# An antibody Fv against the helical face of RelB

The binder covers a largely helical surface of the addiction module antitoxin RelB from Leptospirillum ferriphilum. Leucines lie among acidic side chains here, and a short loop follows the last helix. All structures and binding effects described below are predicted by models, and none is an experimental result.

Target sequence: MDSSSYEKMKAALEEIGTDLESETFVPEARWLKLERDIESQSASGGISPEESIDLRQLLDELRLEHDLRMNPGTLGS

Starting Fv: VH: EVQLVESGGGLIQPGGSLRLSCAASGLTISINNISWVRQAPGKGLEWVSVLRYFKSPKYAGSVKGRFTISRDNSKNTLYLQMNSLRAEDTAVYYCARLRLVNFRFVWGQGTTVTVSS VL: DIQMTQSPSSLSASVGDRVTITCRASQSINSFLNWYQQKPGKAPKLLIYAASNLESGVPSRFSGSGSGTDFTLTISSLQPEDFATYYCQQIDVGFIMTFGPGTKVDIK

Modelled complex:
């Protein structure tokens, strides 16, 4: 099975999810790389509009979960 | 429009098994955290289980070992396999999605499970 | 495990009354505290999310406040459609939900 750009980026986000379960800090550089990869693949047509929406939603959820684990009390401001 | 529709409830004897379904539309179930929540007659809401997009599922202590949450991505459907049912499992079962981002919240209308002799 | 309690368990109130319902967590939680309204035979309806944010379409007479262990839902002027049971609910970052036992608001 070929790994698509979508599946590769989804797997990277899943790895972050595993890190969050173990309370591992995720450096800003990893977040920025994923954001740029999604943007680049979306702009080039390397992922579909639906795939881009899915990846952005998952990224946003993981980023918020990370921030809340590392900085409790920031939600709701 | 996001919609969750539960089905598969019914009357079952203690010790029996039943599988509930939660069909989703307007959202992709494989990238959402979707929970089962139940409410016994005249009682409050009780969280049962959550299936997280790529993490191990979690269960309330009262159902752990007896219930299994799963999904079928091709059908965009969440399942709750309930084994070794007991009278205290009698409830309306809801599936629910809550995202941390924007707190977008969706509940289904529920499906009724009755466990009695 | 986090335990949630609510006070009072029930109350009777008249249209126009100010109603205050409290929710207490057994340990400090972040602002992942939600409030729901439920009428018989219906699914719960979200009113307040993240302790103090009003859900879209919910009347402004509903408000929430609190942090840490103590949270409050206030109905500034009770309306006939507000007679229901109200639940607080905590969700942690692992997506485990914990509900309070509910507060029934009755006509009188």
């Amino acid at each position: 099975m070929d790994s698509s750009s979508y599946e590769k980026m989804k797997a990277a986000l899943e790895e972050i999810g595993t890190d969050l379960e173990s309370e591992t800090f995720v450096p800003e550089a990893r977040w920025l790389k994923l954001e740029r990869d999604i943007e680049s693949q979306s702009a080039s047509g390397g992922i579909s509009p639906e795939e881009s929406i899915d990846l952005r939603q998952l990224l946003d959820e993981l980023r918020l979960e990370h921030d809340l684990r590392m900085n409790p009390g920031t939600l709701g401001s | 429009e996001v919609q969750l529709v539960e089905s598969g409830g019914g009357l079952i004897q203690p010790g029996g098994s039943l599988r509930l379904s939660c069909a989703a539309s307007g959202l992709t179930i494989s990238i959402n955290n979707i929970s089962w929540v139940r409410q016994a007659p005249g009682k409050g809401l009780e969280w049962v289980s959550v299936l997280r997009y790529f993490k191990s599922p979690k269960y309330a202590g009262s159902v752990k070992g007896r219930f299994t949450i799963s999904r079928d991505n091709s059908k965009n459907t969440l399942y709750l396999q309930m084994n070794s049912l007991r009278a205290e499992d009698t409830a309306v079962y809801y599936c629910a999605r809550l995202r941390l981002v924007n707190f977008r919240f969706v509940w289904g209308q529920g499906t009724t499970v009755t466990v009695s002799s | 495990d986090i335990q949630m309690t609510q006070s009072p368990s029930s109350l009777s109130a008249s249209v126009g009354d100010r109603v205050t319902i409290t929710c207490r967590a057994s340990q400090s939680i972040n602002s992942f505290l939600n409030w729901y309204q439920q009428k018989p035979g219906k699914a719960p309806k979200l009113l307040i999310y993240a302790a103090s944010n009003l859900e879209s379409g919910v009347p402004s007479r509903f408000s929430g406040s609190g942090s840490g262990t103590d949270f409050t839902l206030t109905i500034s002027s009770l309306q006939p459609e507000d007679f229901a049971t109200y639940y607080c609910q905590q969700i942690d970052v692992g997506f485990i939900m914990t509900f309070g036992p509910g507060t029934k608001v009755d006509i009188k």

Numbering is sequential along each chain and follows no antibody scheme. Binder residues are labelled heavy-chain or light-chain, and all others belong to RelB. Each variant is built on, and compared with, the working design, meaning the best one so far.

## The central helix and the light-chain loops

The first variant combines heavy-chain Y53M with light-chain F32M+V93Y. Heavy-chain Tyr53 rests against Leu58 and Leu62, light-chain Phe32 against Leu68 and Leu75, and light-chain Val93 against Leu68 and Arg69. The combination underperforms in silico and is dropped. No reliable pose emerges. Exchanging two rings for flexible chains may loosen the leucine packing, but no one edit can be blamed.

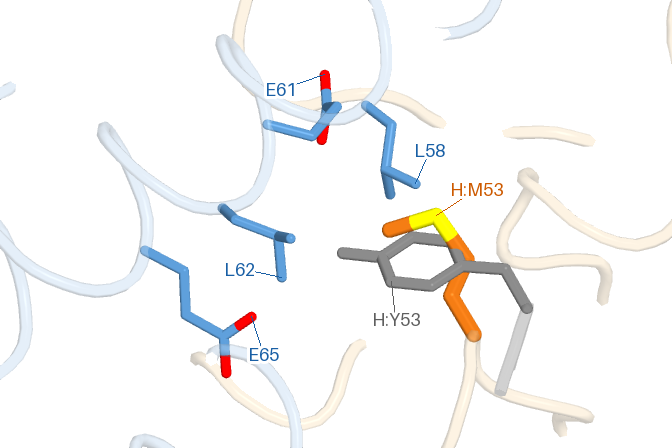
Heavy-chain Y53M near Leu58, Glu61, Leu62 and Glu65, with the old side chain gray, the new one orange and target residues blue. Here and below, any dashes link polar atoms that lie close in one sampled model; the text goes by what most predictions agree on, which may be fewer bonds.

Light-chain N53L replaces a CDR-L2 asparagine that has no lasting contact with RelB. Predicted performance is about level, so the asparagine stays. Leucine finds no partner either, which probably explains the indifference.

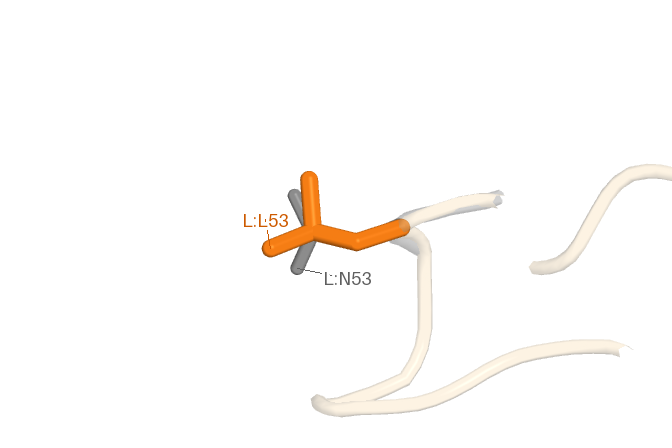
Light-chain N53L, with the old binder laid onto the new pose and no target residue near enough to draw.

Heavy-chain R99H comes with light-chain S31A+G94S. Heavy-chain Arg99 lies against Gln57 and forms a salt bridge with Glu61, while light-chain Ser31 and Gly94 only graze Leu75 and Arg69, respectively. This variant underperforms in silico and is set aside. Its placement is uncertain. A shorter, mostly neutral histidine could forfeit the salt bridge, though the other edits may contribute.

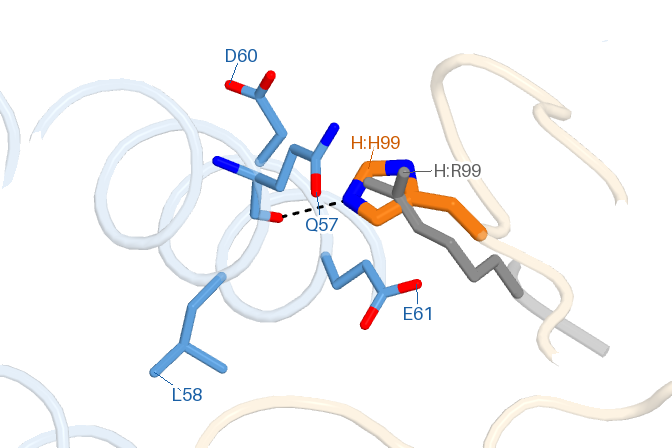
Heavy-chain R99H beside Gln57, Leu58, Asp60 and Glu61.

Heavy-chain L100F alters a CDR-H3 residue whose backbone hydrogen-bonds to Glu61 and whose side chain meets Leu64. It underperforms in silico by a wide margin, and leucine is retained. With no dependable pose, the cause is a guess: a rigid ring may not fit where the backbone sits so close to the helix.

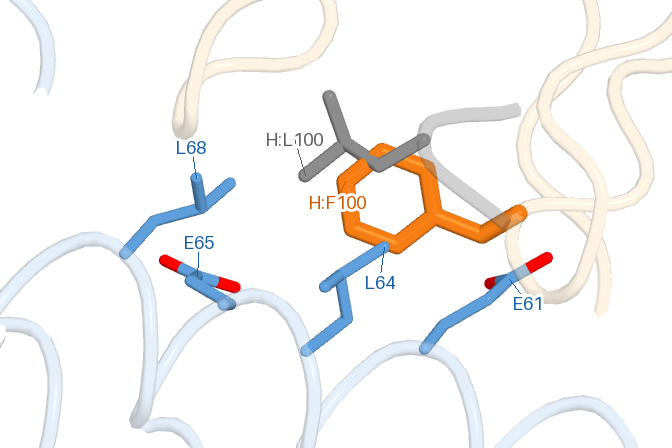
Heavy-chain L100F beside Glu61, Leu64, Glu65 and Leu68.

Heavy-chain F54S removes a CDR-H2 ring that lies over Glu14 and Gly17. The variant heavily underperforms in silico and is discarded. The model cannot place it with confidence. Glycine leaves an open patch on a helix, and serine is probably too small and polar to cover it.

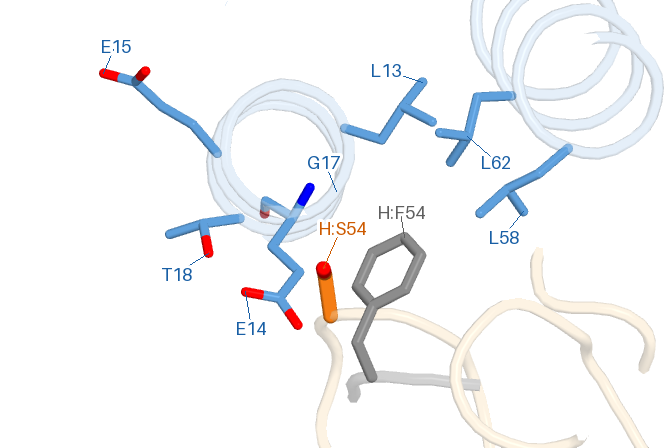
Heavy-chain F54S with Leu13, Glu14, Gly17, Thr18 and neighboring target residues.

Heavy-chain L100H is paired with light-chain S52I. The leucine contacts Glu61 and Leu64, whereas the serine has no steady partner. Together they underperform in silico, and neither is kept. The pose is again unresolved. A poorly fitting ring at heavy-chain position 100 would agree with the phenylalanine result, although this edit is not isolated.

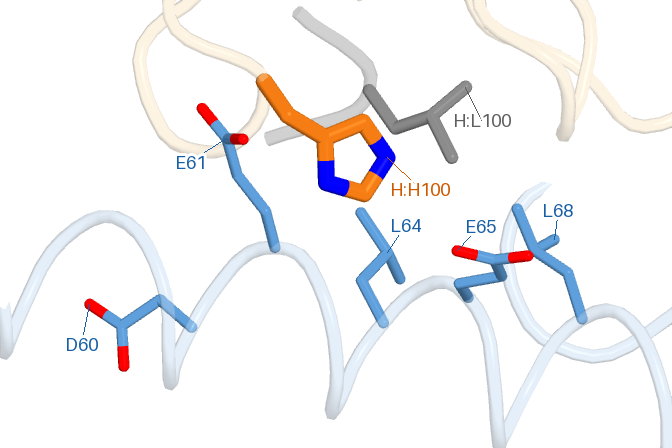
Heavy-chain L100H near Glu61, Leu64, Glu65 and Leu68.

## The rim of the site and CDR-H3

Heavy-chain T28N+I34M is combined with light-chain N30Y. Heavy-chain Thr28 just brushes Asp54, heavy-chain Ile34 makes no regular target contact, and light-chain Asn30 skims Gly73. The variant outperforms the working design in silico and replaces it. Heavy-chain Asn28 now hydrogen-bonds to Asp54, light-chain Tyr30 lies against Pro72 and Gly73, and heavy-chain Met34 stays out of contact. An amide suits a carboxylate and a ring suits proline, so either end of the site could supply the gain.

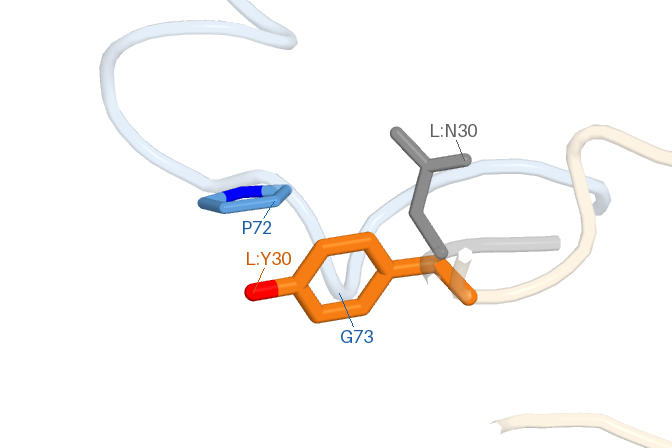
Light-chain N30Y beside Pro72 and Gly73.

Next comes heavy-chain V101N with light-chain Y30W+G94R. Heavy-chain Val101 touches Glu61 and hydrogen-bonds to it through the backbone, light-chain Tyr30 covers Pro72 and Gly73, and light-chain Gly94 grazes Arg69. The set underperforms in silico and is not adopted. Asparagine keeps the backbone bond but loses the packing, tryptophan covers the same residues, and arginine hardly reaches Arg69. A salt bridge from heavy-chain Lys58 to Glu21 also disappears. Either loss might matter, and the edits cannot be separated.

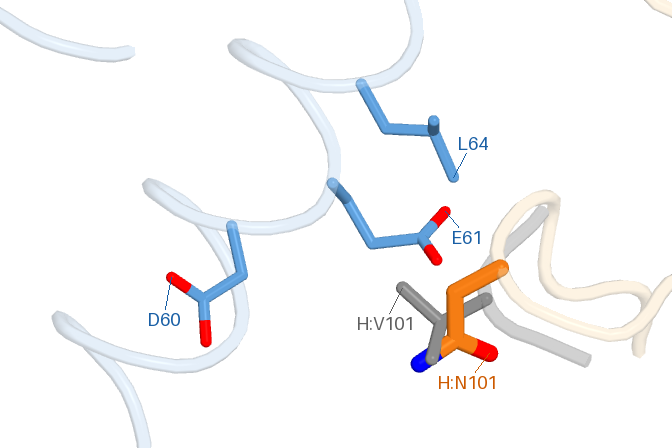
Heavy-chain V101N beside Asp60, Glu61 and Leu64.

## The leucine patch and its polar border

Heavy-chain Y53F removes just the hydroxyl from the ring that meets Leu58 and Leu62. It outperforms in silico and is carried forward. Phenylalanine keeps those contacts and also reaches Leu13 and Glu14, spanning two helices. Elsewhere, the heavy-chain Ser30 backbone bonds to Lys10, heavy-chain Ile31 meets Leu58, and light-chain Phe32 meets Pro72. The likely explanation is that a wholly nonpolar ring settles more easily among leucines, with no hydroxyl to bury.

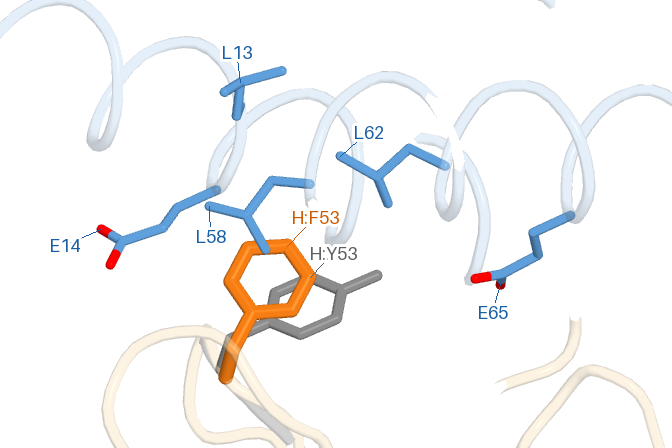
Heavy-chain Y53F among Leu13, Glu14, Leu58, Leu62 and Glu65.

Heavy-chain I31T+K58H changes an isoleucine lying against Asp54 and Leu58, along with the lysine paired with Glu21. The pair outperforms in silico, giving a new working design. Heavy-chain Thr31 keeps the packing, adds Lys10 and hydrogen-bonds to Asp54, while heavy-chain His58 holds Glu21 by a hydrogen bond. Heavy-chain Asn28 gains a bond to Tyr6, and heavy-chain Ser30 now bonds to Lys10 through its side chain instead of its backbone. Threonine's methyl and hydroxyl plausibly suit this mixed border, but the credit belongs to the pair.

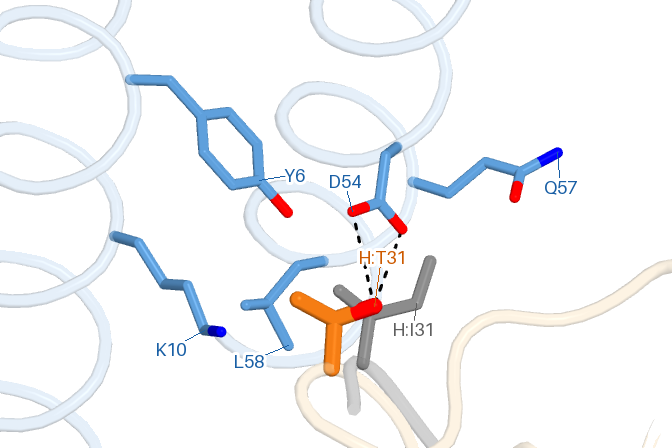
Heavy-chain I31T with Tyr6, Lys10, Asp54, Gln57 and Leu58.

## Around Glu61

Heavy-chain R99D reverses the charge of a residue that, in the working design, rests against Glu61 without a steady salt bridge. In silico it underperforms severely, so arginine remains. Aspartate makes no stable contact, and the bonds from heavy-chain Asn28 to Tyr6 and heavy-chain Thr31 to Asp54 vanish. New contacts, including a bond from heavy-chain Asn33 to Glu61, do not compensate. Repulsion from Glu61 probably shifts the binder.

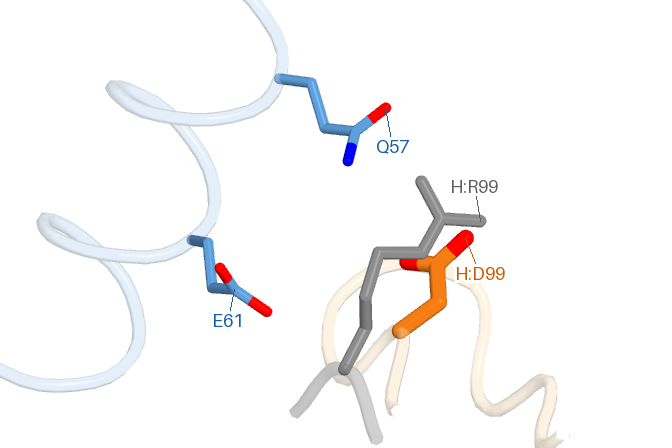
Heavy-chain R99D near Gln57 and Glu61.

Heavy-chain R99K puts a different positive side chain in place of that arginine beside Glu61. The computed result is essentially a tie, and the working design is unchanged. Lysine still meets Glu61 and adds a hydrogen bond to Gln57, while heavy-chain Val101 loses Leu64. Length and positive charge seem to matter more here than the particular end group.

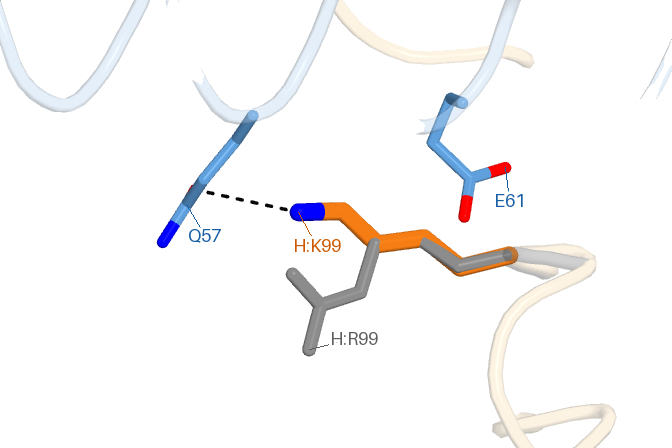
Heavy-chain R99K near Gln57 and Glu61.

## CDR-H2 between the helices

Heavy-chain F53L replaces the ring touching Leu13, Glu14, Leu58 and Leu62. The variant underperforms sharply in silico and is dropped. Leucine retains only Leu58. The heavy-chain Arg52 salt bridge to Glu65 and the heavy-chain His58 bond to Glu21 go too, as does a contact between light-chain Ala50 and Leu75. Hydrophobicity alone appears insufficient without the reach of a ring.

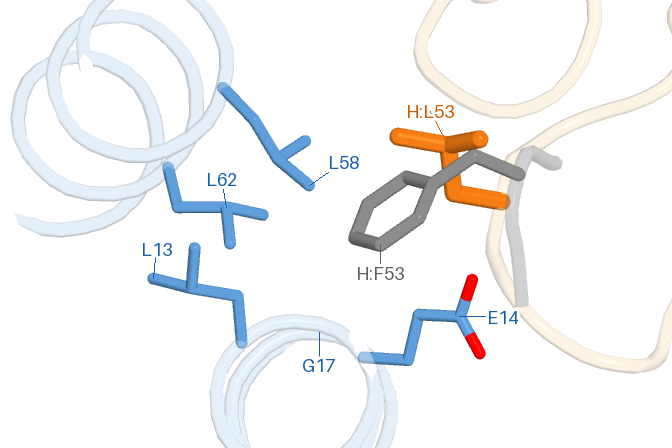
Heavy-chain F53L among Leu13, Glu14, Gly17, Leu58 and Leu62.

Heavy-chain R52H+R99Y is joined by light-chain Y30V. Heavy-chain Arg52 forms salt bridges with Glu21 and Glu65, despite the nearby positive charge of Arg69. Heavy-chain Arg99 meets Glu61, and light-chain Tyr30 covers Pro72 and Gly73. The combination greatly underperforms in silico and is not kept. No trustworthy pose is available. Stripping positive charge from an interface with an acidic target is a plausible cause, though the lost tyrosine could also count.

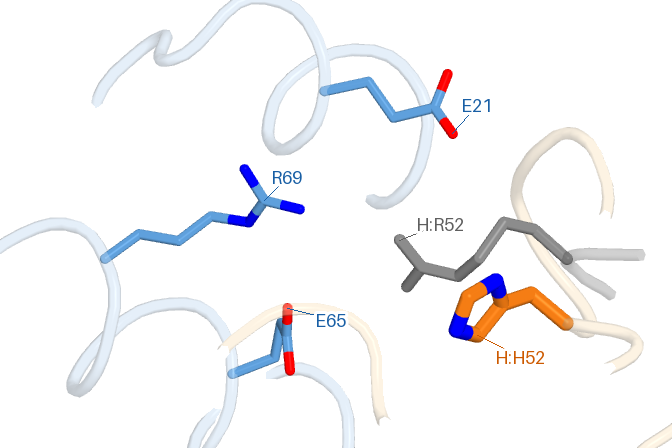
Heavy-chain R52H near Glu21, Glu65 and Arg69.

Heavy-chain S56R changes a serine that hydrogen-bonds to Glu21. The variant performs about equally in silico, so serine stays. Arginine makes a salt bridge to Glu21 and heavy-chain His58 gains packing there, but heavy-chain Val101 loses Leu64. Another charge may add little when Glu21 already has several partners.

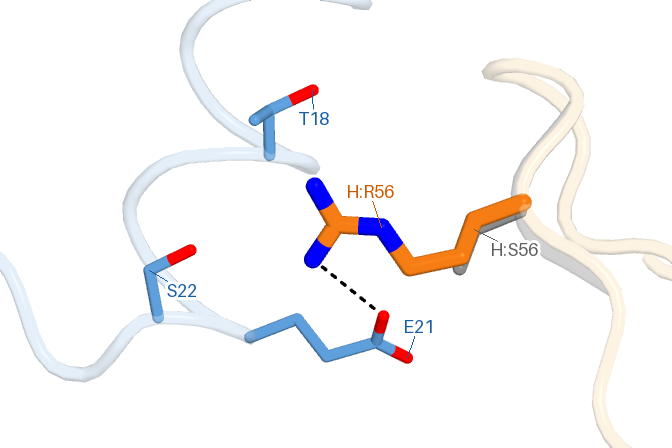
Heavy-chain S56R beside Thr18, Glu21 and Ser22.

Heavy-chain R52I alters only the arginine linking Glu21 and Glu65. It underperforms in silico by a large margin, and arginine is retained. Isoleucine has no consistent target contact. Despite some new packing elsewhere, heavy-chain Phe53 loses Leu13, heavy-chain Phe54 loses Thr18, and heavy-chain His58 loses its bond to Glu21. The arginine likely both offsets the acidic charge and positions the loop.

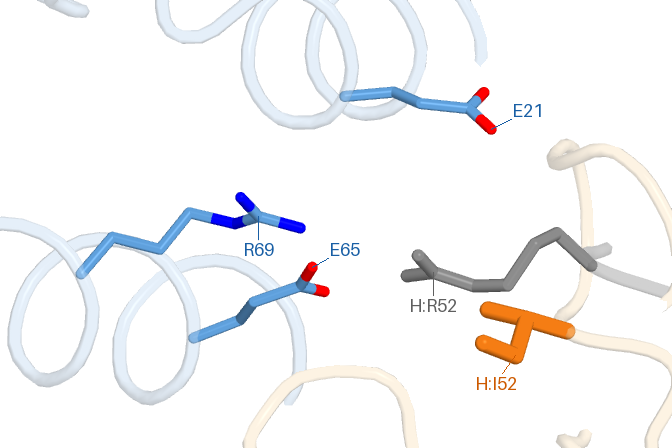
Heavy-chain R52I near Glu21, Glu65 and Arg69.

Heavy-chain F54Y adds a hydroxyl to the ring now covering Glu14, Gly17, Thr18 and Glu21. This variant strongly underperforms in silico and is set aside. Tyrosine touches the same residues, so the contacts do not explain the drop. The hydroxyl may be crowded or lack a bonding partner.

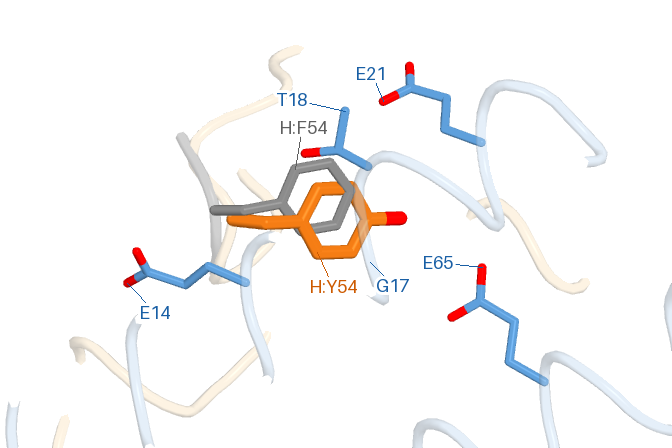
Heavy-chain F54Y with Glu14, Gly17, Thr18, Glu21 and Glu65.

Heavy-chain F54G removes that same ring from the stretch between Glu14 and Glu21. In silico it underperforms badly, leaving phenylalanine in place. The glycine backbone hydrogen-bonds to Thr18 and heavy-chain Lys55 moves against Gly17 and Glu21, but heavy-chain His58 loses its Glu21 bond and heavy-chain Val101 loses Leu64. Backbone bonding apparently cannot replace the broad nonpolar cover.

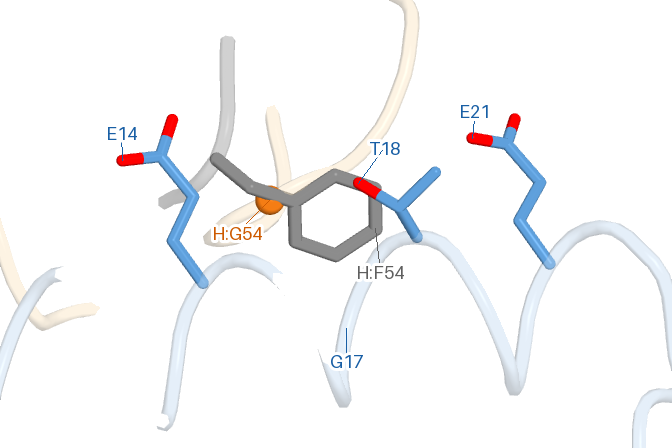
Heavy-chain F54G with Glu14, Gly17, Thr18 and Glu21.

## What the RelB surface favors

The best design carries heavy-chain T28N+I31T+I34M+Y53F+K58H and light-chain N30Y. It far outperforms the starting Fv in silico, and its interface is predicted with confidence.

Final Fv: VH: EVQLVESGGGLIQPGGSLRLSCAASGLNISTNNMSWVRQAPGKGLEWVSVLRFFKSPHYAGSVKGRFTISRDNSKNTLYLQMNSLRAEDTAVYYCARLRLVNFRFVWGQGTTVTVSS VL: DIQMTQSPSSLSASVGDRVTITCRASQSIYSFLNWYQQKPGKAPKLLIYAASNLESGVPSRFSGSGSGTDFTLTISSLQPEDFATYYCQQIDVGFIMTFGPGTKVDIK

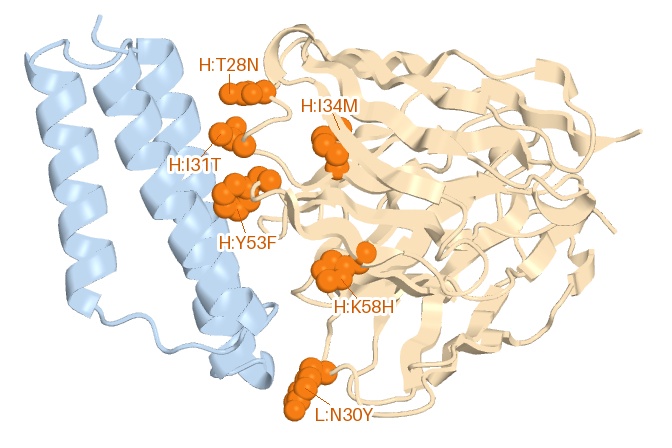
The final complex, with the target pale blue, the binder pale orange and side chains that differ from the start as orange spheres.

The predictions favor a CDR-H2 core with heavy-chain Arg52 between Glu21 and Glu65, heavy-chain Phe53 spanning Leu13, Leu58 and Leu62, and heavy-chain Phe54 over Gly17. In CDR-H3, they favor arginine or lysine at heavy-chain position 99 beside Glu61. The aliphatic heavy-chain Leu100 and Val101 follow it, bonding to Glu61 through their backbones and resting against Leu64.

At the rim, the favored design offers small polar heavy-chain residues at 28, 30 and 31 to Tyr6, Lys10 and Asp54. Light-chain Tyr30 and Phe32 cover the region from Leu68 to Leu75. Support for these choices is less direct, since the rim edits that were kept came in groups.

On the heavy chain, the predictions argue against losing the charge at 52, placing an acid at 99 or a ring at 100, shrinking either phenylalanine at 53 and 54, or adding a hydroxyl to either ring.